Scientist: The target is a group 2 family glycosyltransferase from Eubacteriales: MLGIVIANWNGEKLIDKCLTSLKNQEFKEFKIYIIDNDSRDNSRNIINGYKNELDIDLIEMDYNSGFAPANNIGIKKARNDGCEYILTLNNDVEVPKESLKNAISLIKTNKDYDVFQLFMINYFEREKCDAAGLTFDKKLLPAQVGYRENVKEVLKRDINIEGACAGAAIYTKKALEKVKLQNGDYFDSKFFAYYEDVDLSLRLKRAGFKSKLLKDSIVYHMHSATGNKTSGFKEYYLARNLFMYTKRNQPIENYKKAKNTYYRILIKNMIKNFNSDVMKSVLKGIKDGNKEAKNIEYKPY

The starting minibinder is: MTKKEKLEKKYIKEYKEKVEKLAKKAGYSKEQIKEFADVAEEFIEVAFDLVYDPDDSEEDNVKEIEDEAKDLIDAFKDYF

A model of the two together, with the target as the first chain:
Amino acid sequence: MLGIVIANWNGEKLIDKCLTSLKNQEFKEFKIYIIDNDSRDNSRNIINGYKNELDIDLIEMDYNSGFAPANNIGIKKARNDGCEYILTLNNDVEVPKESLKNAISLIKTNKDYDVFQLFMINYFEREKCDAAGLTFDKKLLPAQVGYRENVKEVLKRDINIEGACAGAAIYTKKALEKVKLQNGDYFDSKFFAYYEDVDLSLRLKRAGFKSKLLKDSIVYHMHSATGNKTSGFKEYYLARNLFMYTKRNQPIENYKKAKNTYYRILIKNMIKNFNSDVMKSVLKGIKDGNKEAKNIEYKPY
Amino acid sequence: MTKKEKLEKKYIKEYKEKVEKLAKKAGYSKEQIKEFADVAEEFIEVAFDLVYDPDDSEEDNVKEIEDEAKDLIDAFKDYF
Repeated sequence: MLGIVIANWNGEKLIDKCLTSLKNQEFKEFKIYIIDNDSRDNSRNIINGYKNELDIDLIEMDYNSGFAPANNIGIKKARNDGCEYILTLNNDVEVPKESLKNAISLIKTNKDYDVFQLFMINYFEREKCDAAGLTFDKKLLPAQVGYRENVKEVLKRDINIEGACAGAAIYTKKALEKVKLQNGDYFDSKFFAYYEDVDLSLRLKRAGFKSKLLKDSIVYHMHSATGNKTSGFKEYYLARNLFMYTKRNQPIENYKKAKNTYYRILIKNMIKNFNSDVMKSVLKGIKDGNKEAKNIEYKPY
Repeated sequence: MTKKEKLEKKYIKEYKEKVEKLAKKAGYSKEQIKEFADVAEEFIEVAFDLVYDPDDSEEDNVKEIEDEAKDLIDAFKDYF
């Protein structure tokens, strides 16, 4: 059984297309867990309109808990309902009718993998790859494979990935349970947004789980920027969470050696994108991230 | 004023001036140069908050602060 987990916040212009595309799937054996992060728009009414056609569990929050806490709620519910596979899915996507069928078929023939990236293509520029999976350098800086590259050229490559972007990723229940944090979270709830999937991917990799791109399981992704409209919001969390996930996922001596590179990347990008609100947000993120990192330990699996 | 605060003010002044000089040489406007100098000041303040330890020797604290400040200058040189 496949559990599909979707976090939603003010998605009235997005969620309808997402749910229609899930209704039209050739593969039917799934349950949808939608965590509504206290939307102020028509989102909940739209979602409720699909309950006669889709098996939806709508969980309504009284506040915006962020991406990581919302997904943890959905994953916990899907696990408790006996789902063997968990798909984390953004609400701003369109899923072609064959994509889930193709994904499940490939997963069953690839039993030595536990993390699966659906092939994300730009919705508005369908010849451009959006996400084909994550790789990491030796300082744990992530790279999105195929980003903005031509889809046909990406499909020709022999792609080996080390993690998945949670915008369209399937995890086995087994892998998620192995790397679950001490407080019961799969994604670290402290992250609120950004890099929580990088942290999860690194924990999964360190635990010995392999990741695979599912080239035949397409998702068209719209890149809706609900958080992008707030100056410095993204930059704050990217800076803060960089120190948190890199502290957790490598021995302390490696973290100490790499820390100066983290500063250099953040400072360089801050200066390059000359904007005083962004600069203040990055500096605050550095300060807060290092404070949070003091309470984070590397533990081998 | 504490030893930490006195040292911090010294490094803020020094590194603001270095960044201002680099930005001026690169042809940035007066307003942009002030913004870069403010970034340098805030970075030095954050560096002190993170690495200064009153239980460490003054020499160890100075070394760690200078390492962070050098990284800042190198970042500005790469940008400019």

Colleague: Every structure and binding outcome here is predicted rather than measured.

Scientist: What does L50H do? Binder L50, in helix 2, rests against target Y263 and N290.

Colleague: The mutant ranks lower than the starting design and has no reliable pose. Polar histidine may be a poor substitute for leucine against the tyrosine ring.

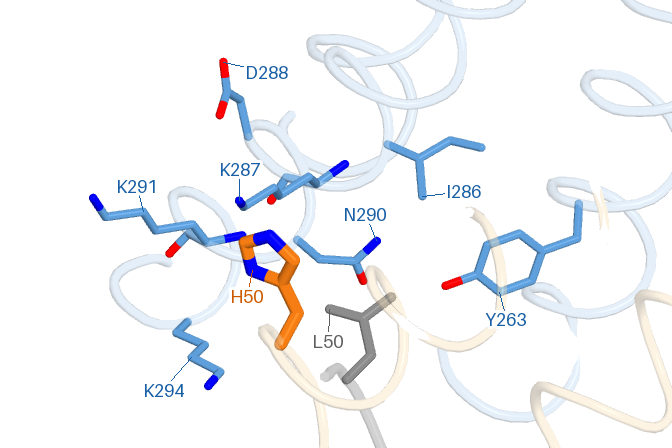
L50H near target Y263 and N290, with the old side chain gray, the new one orange and target residues blue. In every panel, a dashed line is a polar contact in that particular model; only those that persist from model to model count as bonds in the text.

Scientist: And Q32W+E35L? Both original helix 2 residues touch target F274.

Colleague: Binding is predicted to be weaker. Extra hydrophobic surface might seem to suit a phenylalanine, but the placement is too uncertain to explain the loss.

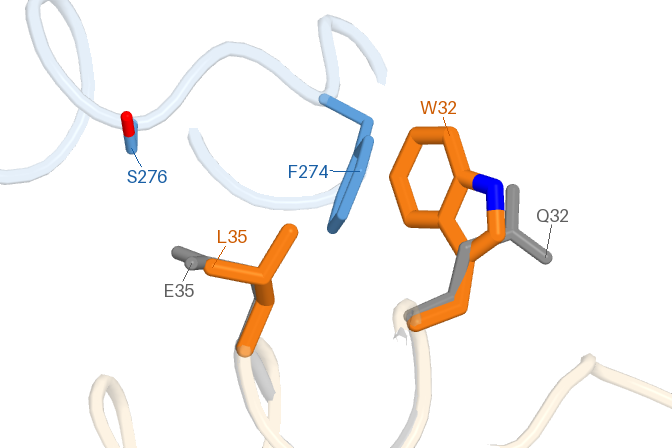
Q32W+E35L laid onto the earlier pose, beside target F274 and S276.

Scientist: F36I+L50Y+F76N changes the residues touching target F274, Y263 with N290, and I271, respectively.

Colleague: It scores below the start, without a convincing pose. Removing two phenylalanines could cost nonpolar packing, though no single edit can be blamed.

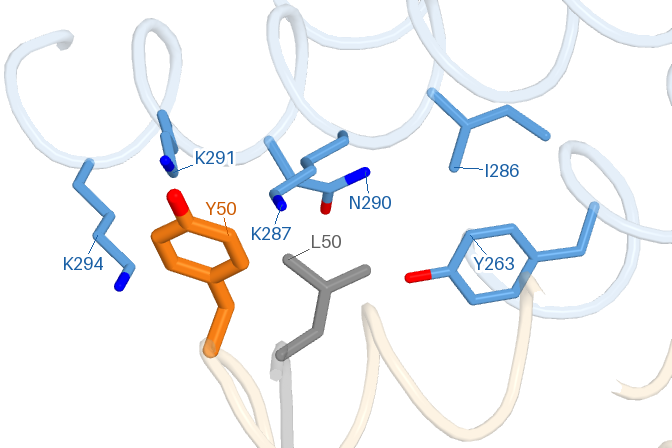
L50Y laid onto the earlier pose, near target Y263 and N290.

Scientist: What about reversing a charge with E42K? That helix 2 glutamate lies against target L283.

Colleague: The modelled interaction gets weaker. The lysine cannot be placed reliably, and the old contact doesn't explain a charge preference.

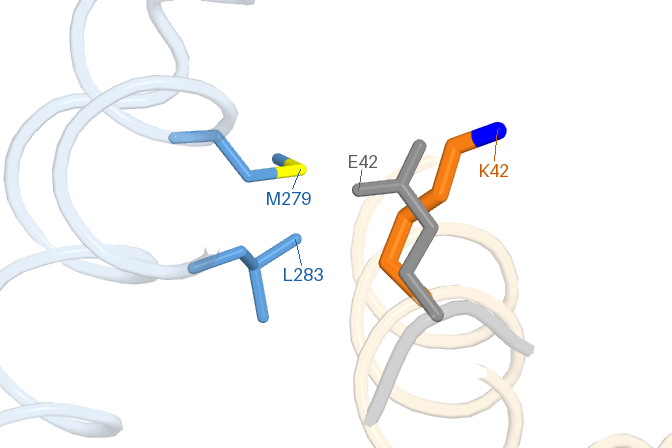
E42K beside target M279 and L283.

Scientist: In Q32L+D78A, the glutamine touches target F274, while the helix 3 aspartate only grazes target K268.

Colleague: This ranks lower, with no dependable pose. Both mutants with a hydrophobic position 32 lose ground, but each carries another edit, so the cause stays open.

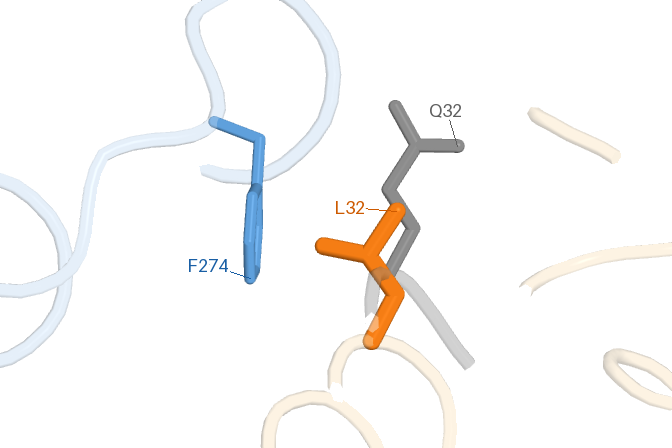
Q32L beside target F274.

Scientist: And E42D+Y79W? Binder E42 meets target L283, while Y79, in helix 3, touches target I271 and K272 and hydrogen-bonds to the I271 backbone.

Colleague: It is expected to be a weaker binder. Its contacts are uncertain, but losing the tyrosine hydroxyl or shortening the acid could matter.

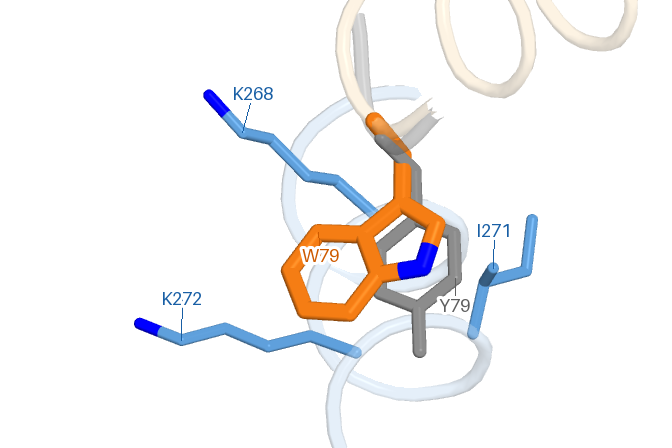
Y79W laid onto the earlier pose, near target K268, I271 and K272.

Scientist: How does D49A fare? This helix 2 aspartate forms a salt bridge with target K287.

Colleague: It scores below the start. No clear pose emerges, but alanine cannot pair with lysine, which plausibly accounts for the drop.

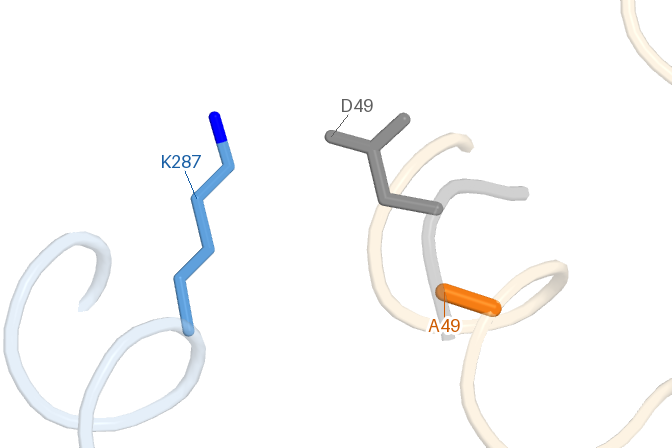
D49A beside target K287.

Scientist: Y11F+E20K+V39F alters two helix 1 residues without lasting target contacts, plus a helix 2 valine against target M270 and M279.

Colleague: The mutant is predicted to bind more weakly, so the start remains the current lead. Phenylalanine might crowd the methionines, but with three edits and no trustworthy pose, that is a guess.

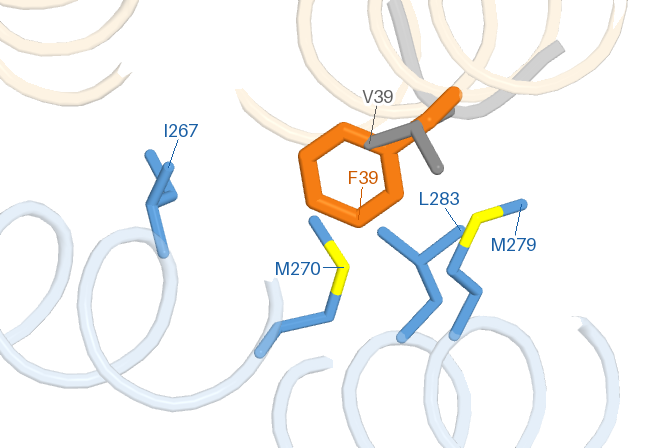
V39F among target I267, M270, M279 and L283.

Scientist: What of F36E+L50E? The phenylalanine touches target F274, and the leucine target Y263 and N290.

Colleague: It ranks lower and cannot be placed with confidence. Burying carboxylates against aromatic rings probably costs too much lost hydration.

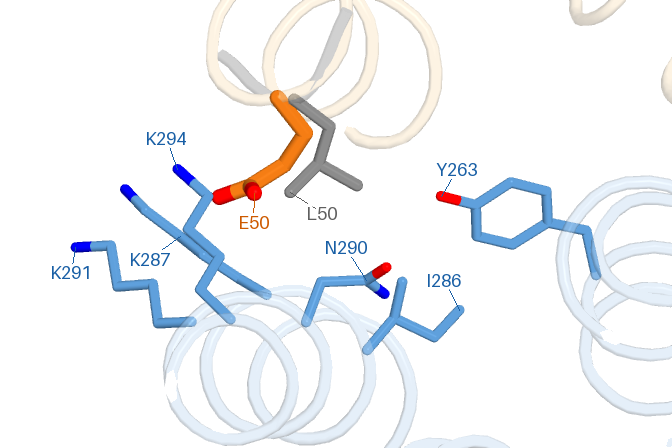
L50E laid onto the earlier pose, near target Y263, K287 and N290.

Scientist: And F43V? That helix 2 phenylalanine leans on target I267.

Colleague: The modelled interaction gets much stronger, making this the current lead. V43 keeps target I267, adds L283 and has a backbone hydrogen bond with Y263. Elsewhere, binder V39 reaches target F274, A47 meets target Y263, and D49 gains a backbone hydrogen bond with target N290. The smaller side chain may let the whole helix settle differently.

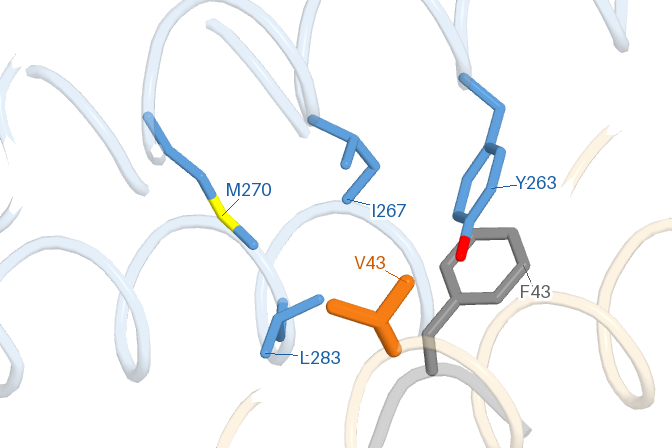
F43V among target Y263, I267, M270 and L283.

Scientist: What does V43Y do, replacing the valine that meets target Y263, I267 and L283?

Colleague: It scores far below the current lead. Y43 retains only target I267. Binder D49 regains its salt bridge with target K287 but loses the N290 bond, while binder V39 and L50 lose target F274 and F243, respectively. The ring seems to unseat the helix in this setting.

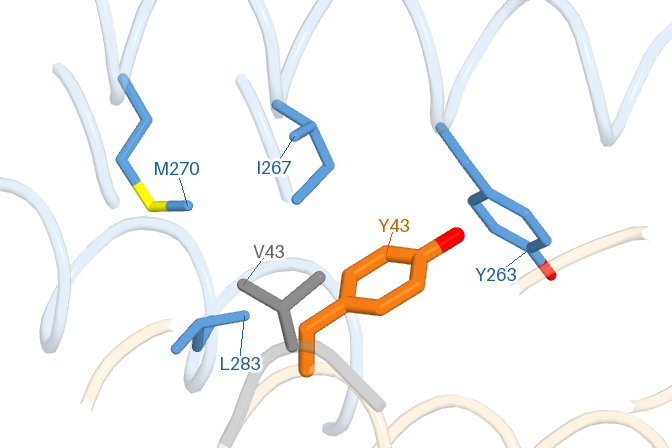
V43Y among target Y263, I267, M270 and L283.

Scientist: And V39Y, where the valine now touches target F274 and M279?

Colleague: Predicted binding is weaker. Y39 keeps both and adds target M270, I271 and L283, and binder E64 hydrogen-bonds to target N260. These contacts don't explain the loss, and show that touching more need not help.

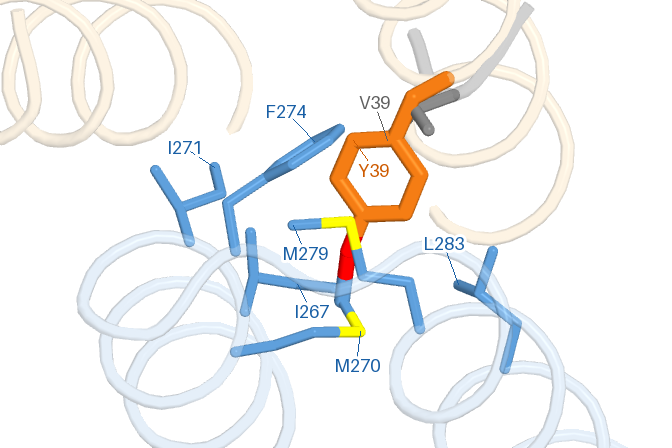
V39Y among target M270, I271, F274, M279 and L283.

Scientist: Consider V43Y+P54L+L72F. Binder V43 meets target Y263, I267 and L283, loop residue P54 has no stable partner, and L72, in helix 3, brushes target I267 and I271.

Colleague: It ranks far lower, with no reliable pose. V43Y alone has a similar effect, so the tyrosine may be enough to explain it.

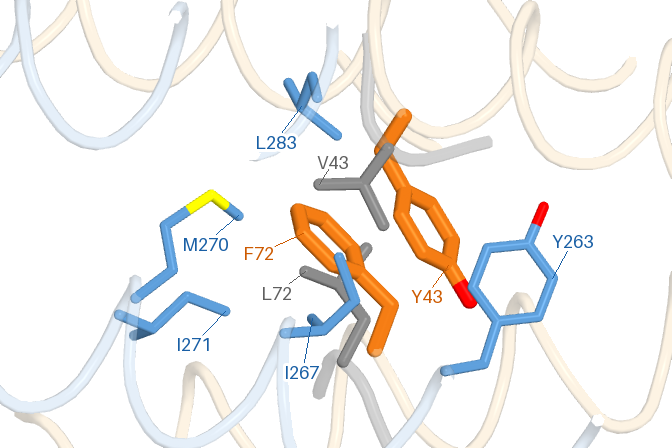
V43Y+L72F near target Y263, I267, I271 and L283.

Scientist: How about E68L+A75N in helix 3? The glutamate lies against target N260 and Y263, and the alanine against target I271.

Colleague: This mutant is predicted to bind much more tightly and becomes the current lead, retaining F43V. L68 keeps the old partners and adds target R264, N75 touches target K268 as well as I271, and binder D49 gains another hydrogen bond to target N290. Leucine probably suits the tyrosine ring and arginine's aliphatic stem, though the two edits cannot be credited separately.

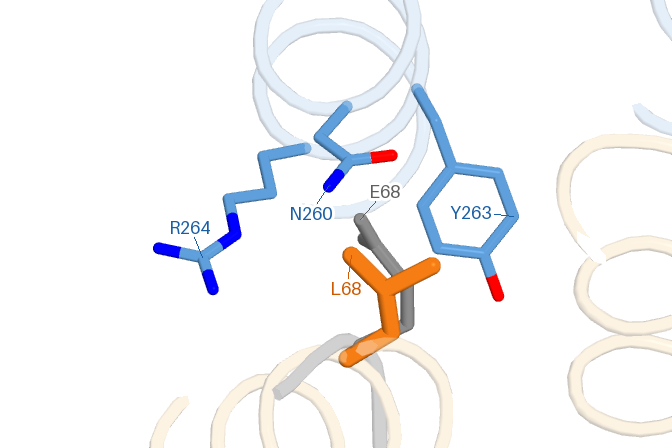
E68L beside target N260, Y263 and R264.

Scientist: V43F restores the original residue in place of the valine contacting target Y263, I267 and L283. What happens?

Colleague: It ranks about level, so the current lead stays. F43 loses target L283 but keeps I267 and the backbone hydrogen bond with Y263, which it also lies against. The helix 3 edits apparently make a ring here easier to accommodate.

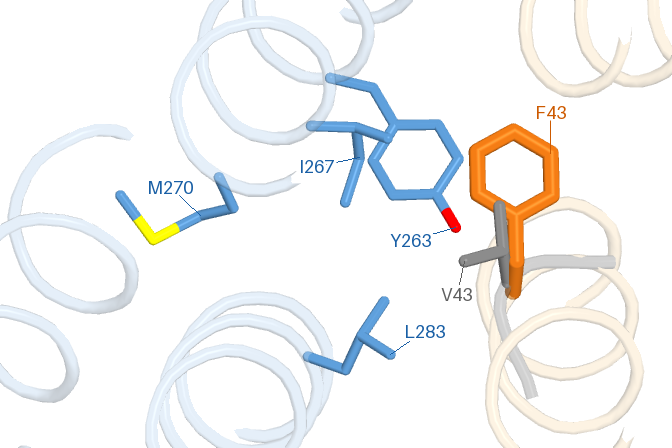
V43F among target Y263, I267, M270 and L283.

Scientist: And V43Y+P54L+L72F on this lead? Binder V43 has those same partners, P54 has no steady one, and L72 skims target I267 and I271.

Colleague: The modelled interaction is about unchanged, and the edits are not kept. Y43 holds valine's contacts and packs against target Y263, L54 reaches target K256, and F72 rests on target I267 and I271. Binder L50 adds target I286, and D53 bonds with target N290 and K294. However, binder A47 loses target Y263 and D49 loses its hydrogen bonds to target N290, so gains and losses may cancel. These same edits rank far lower without E68L+A75N, so context matters.

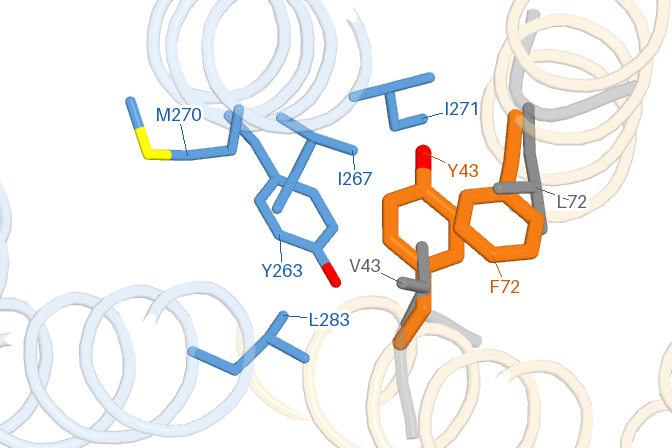
V43Y+L72F near target Y263, I267, I271 and L283.

Scientist: What about E17K+V43Y+V51I? Binder E17, in helix 1, has no lasting contact, V43 meets target Y263, I267 and L283, and V51, in helix 2, just reaches target N260.

Colleague: It scores above the current lead and replaces it. Y43 keeps valine's contacts and adds packing against target Y263, I51 rests on target K259 and N260, and binder E64 hydrogen-bonds to target N260. K17 has no steady partner. The longer isoleucine may fill spare room, but no edit is isolated.

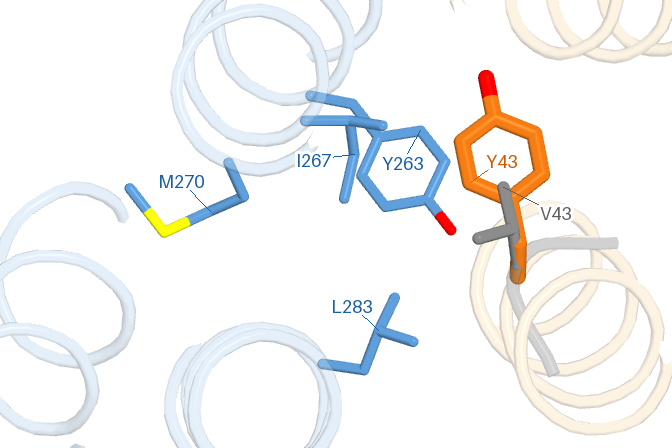
V43Y among target Y263, I267, M270 and L283.

Scientist: Which design is best overall?

Colleague: The one carrying E17K+F43Y+V51I+E68L+A75N, which ranks far higher than the start and has a confidently predicted interface: MTKKEKLEKKYIKEYKKKVEKLAKKAGYSKEQIKEFADVAEEYIEVAFDLIYDPDDSEEDNVKEIEDLAKDLIDNFKDYF

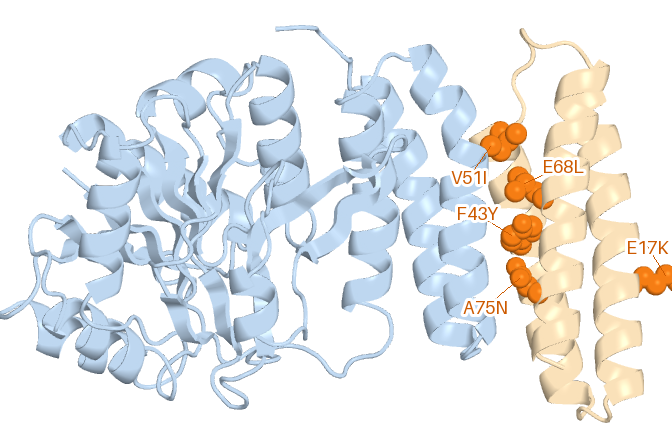
The final complex, with the target pale blue, the binder pale orange and side chains that differ from the start as orange spheres.

Scientist: So what does this target want from a binder?

Colleague: The predictions favor a largely nonpolar face on helices 2 and 3. Binder aromatics F36, F76 and Y79, with a compact V39, cover the target patch of I271, F274 and M279. Aliphatic V46, A47, L50 and L68 surround target Y263, with I51 alongside at target K259 and N260. Position 43 packs against target I267 and L283. Valine is strongly favored there without E68L+A75N, while aromatic rings are tolerated with that pair.

Polar residues complete the interface: binder D49 hydrogen-bonds to target N290 and E64 to target N260, D71 forms a salt bridge with target R264, and N75 lies against target K268 and I271.

The predictions disfavor histidine at 50, lysine at 42, alanine at 49 and tyrosine at 39. Less certainly, since those edits come in groups, they also argue against polar or charged replacements for binder F36 and F76.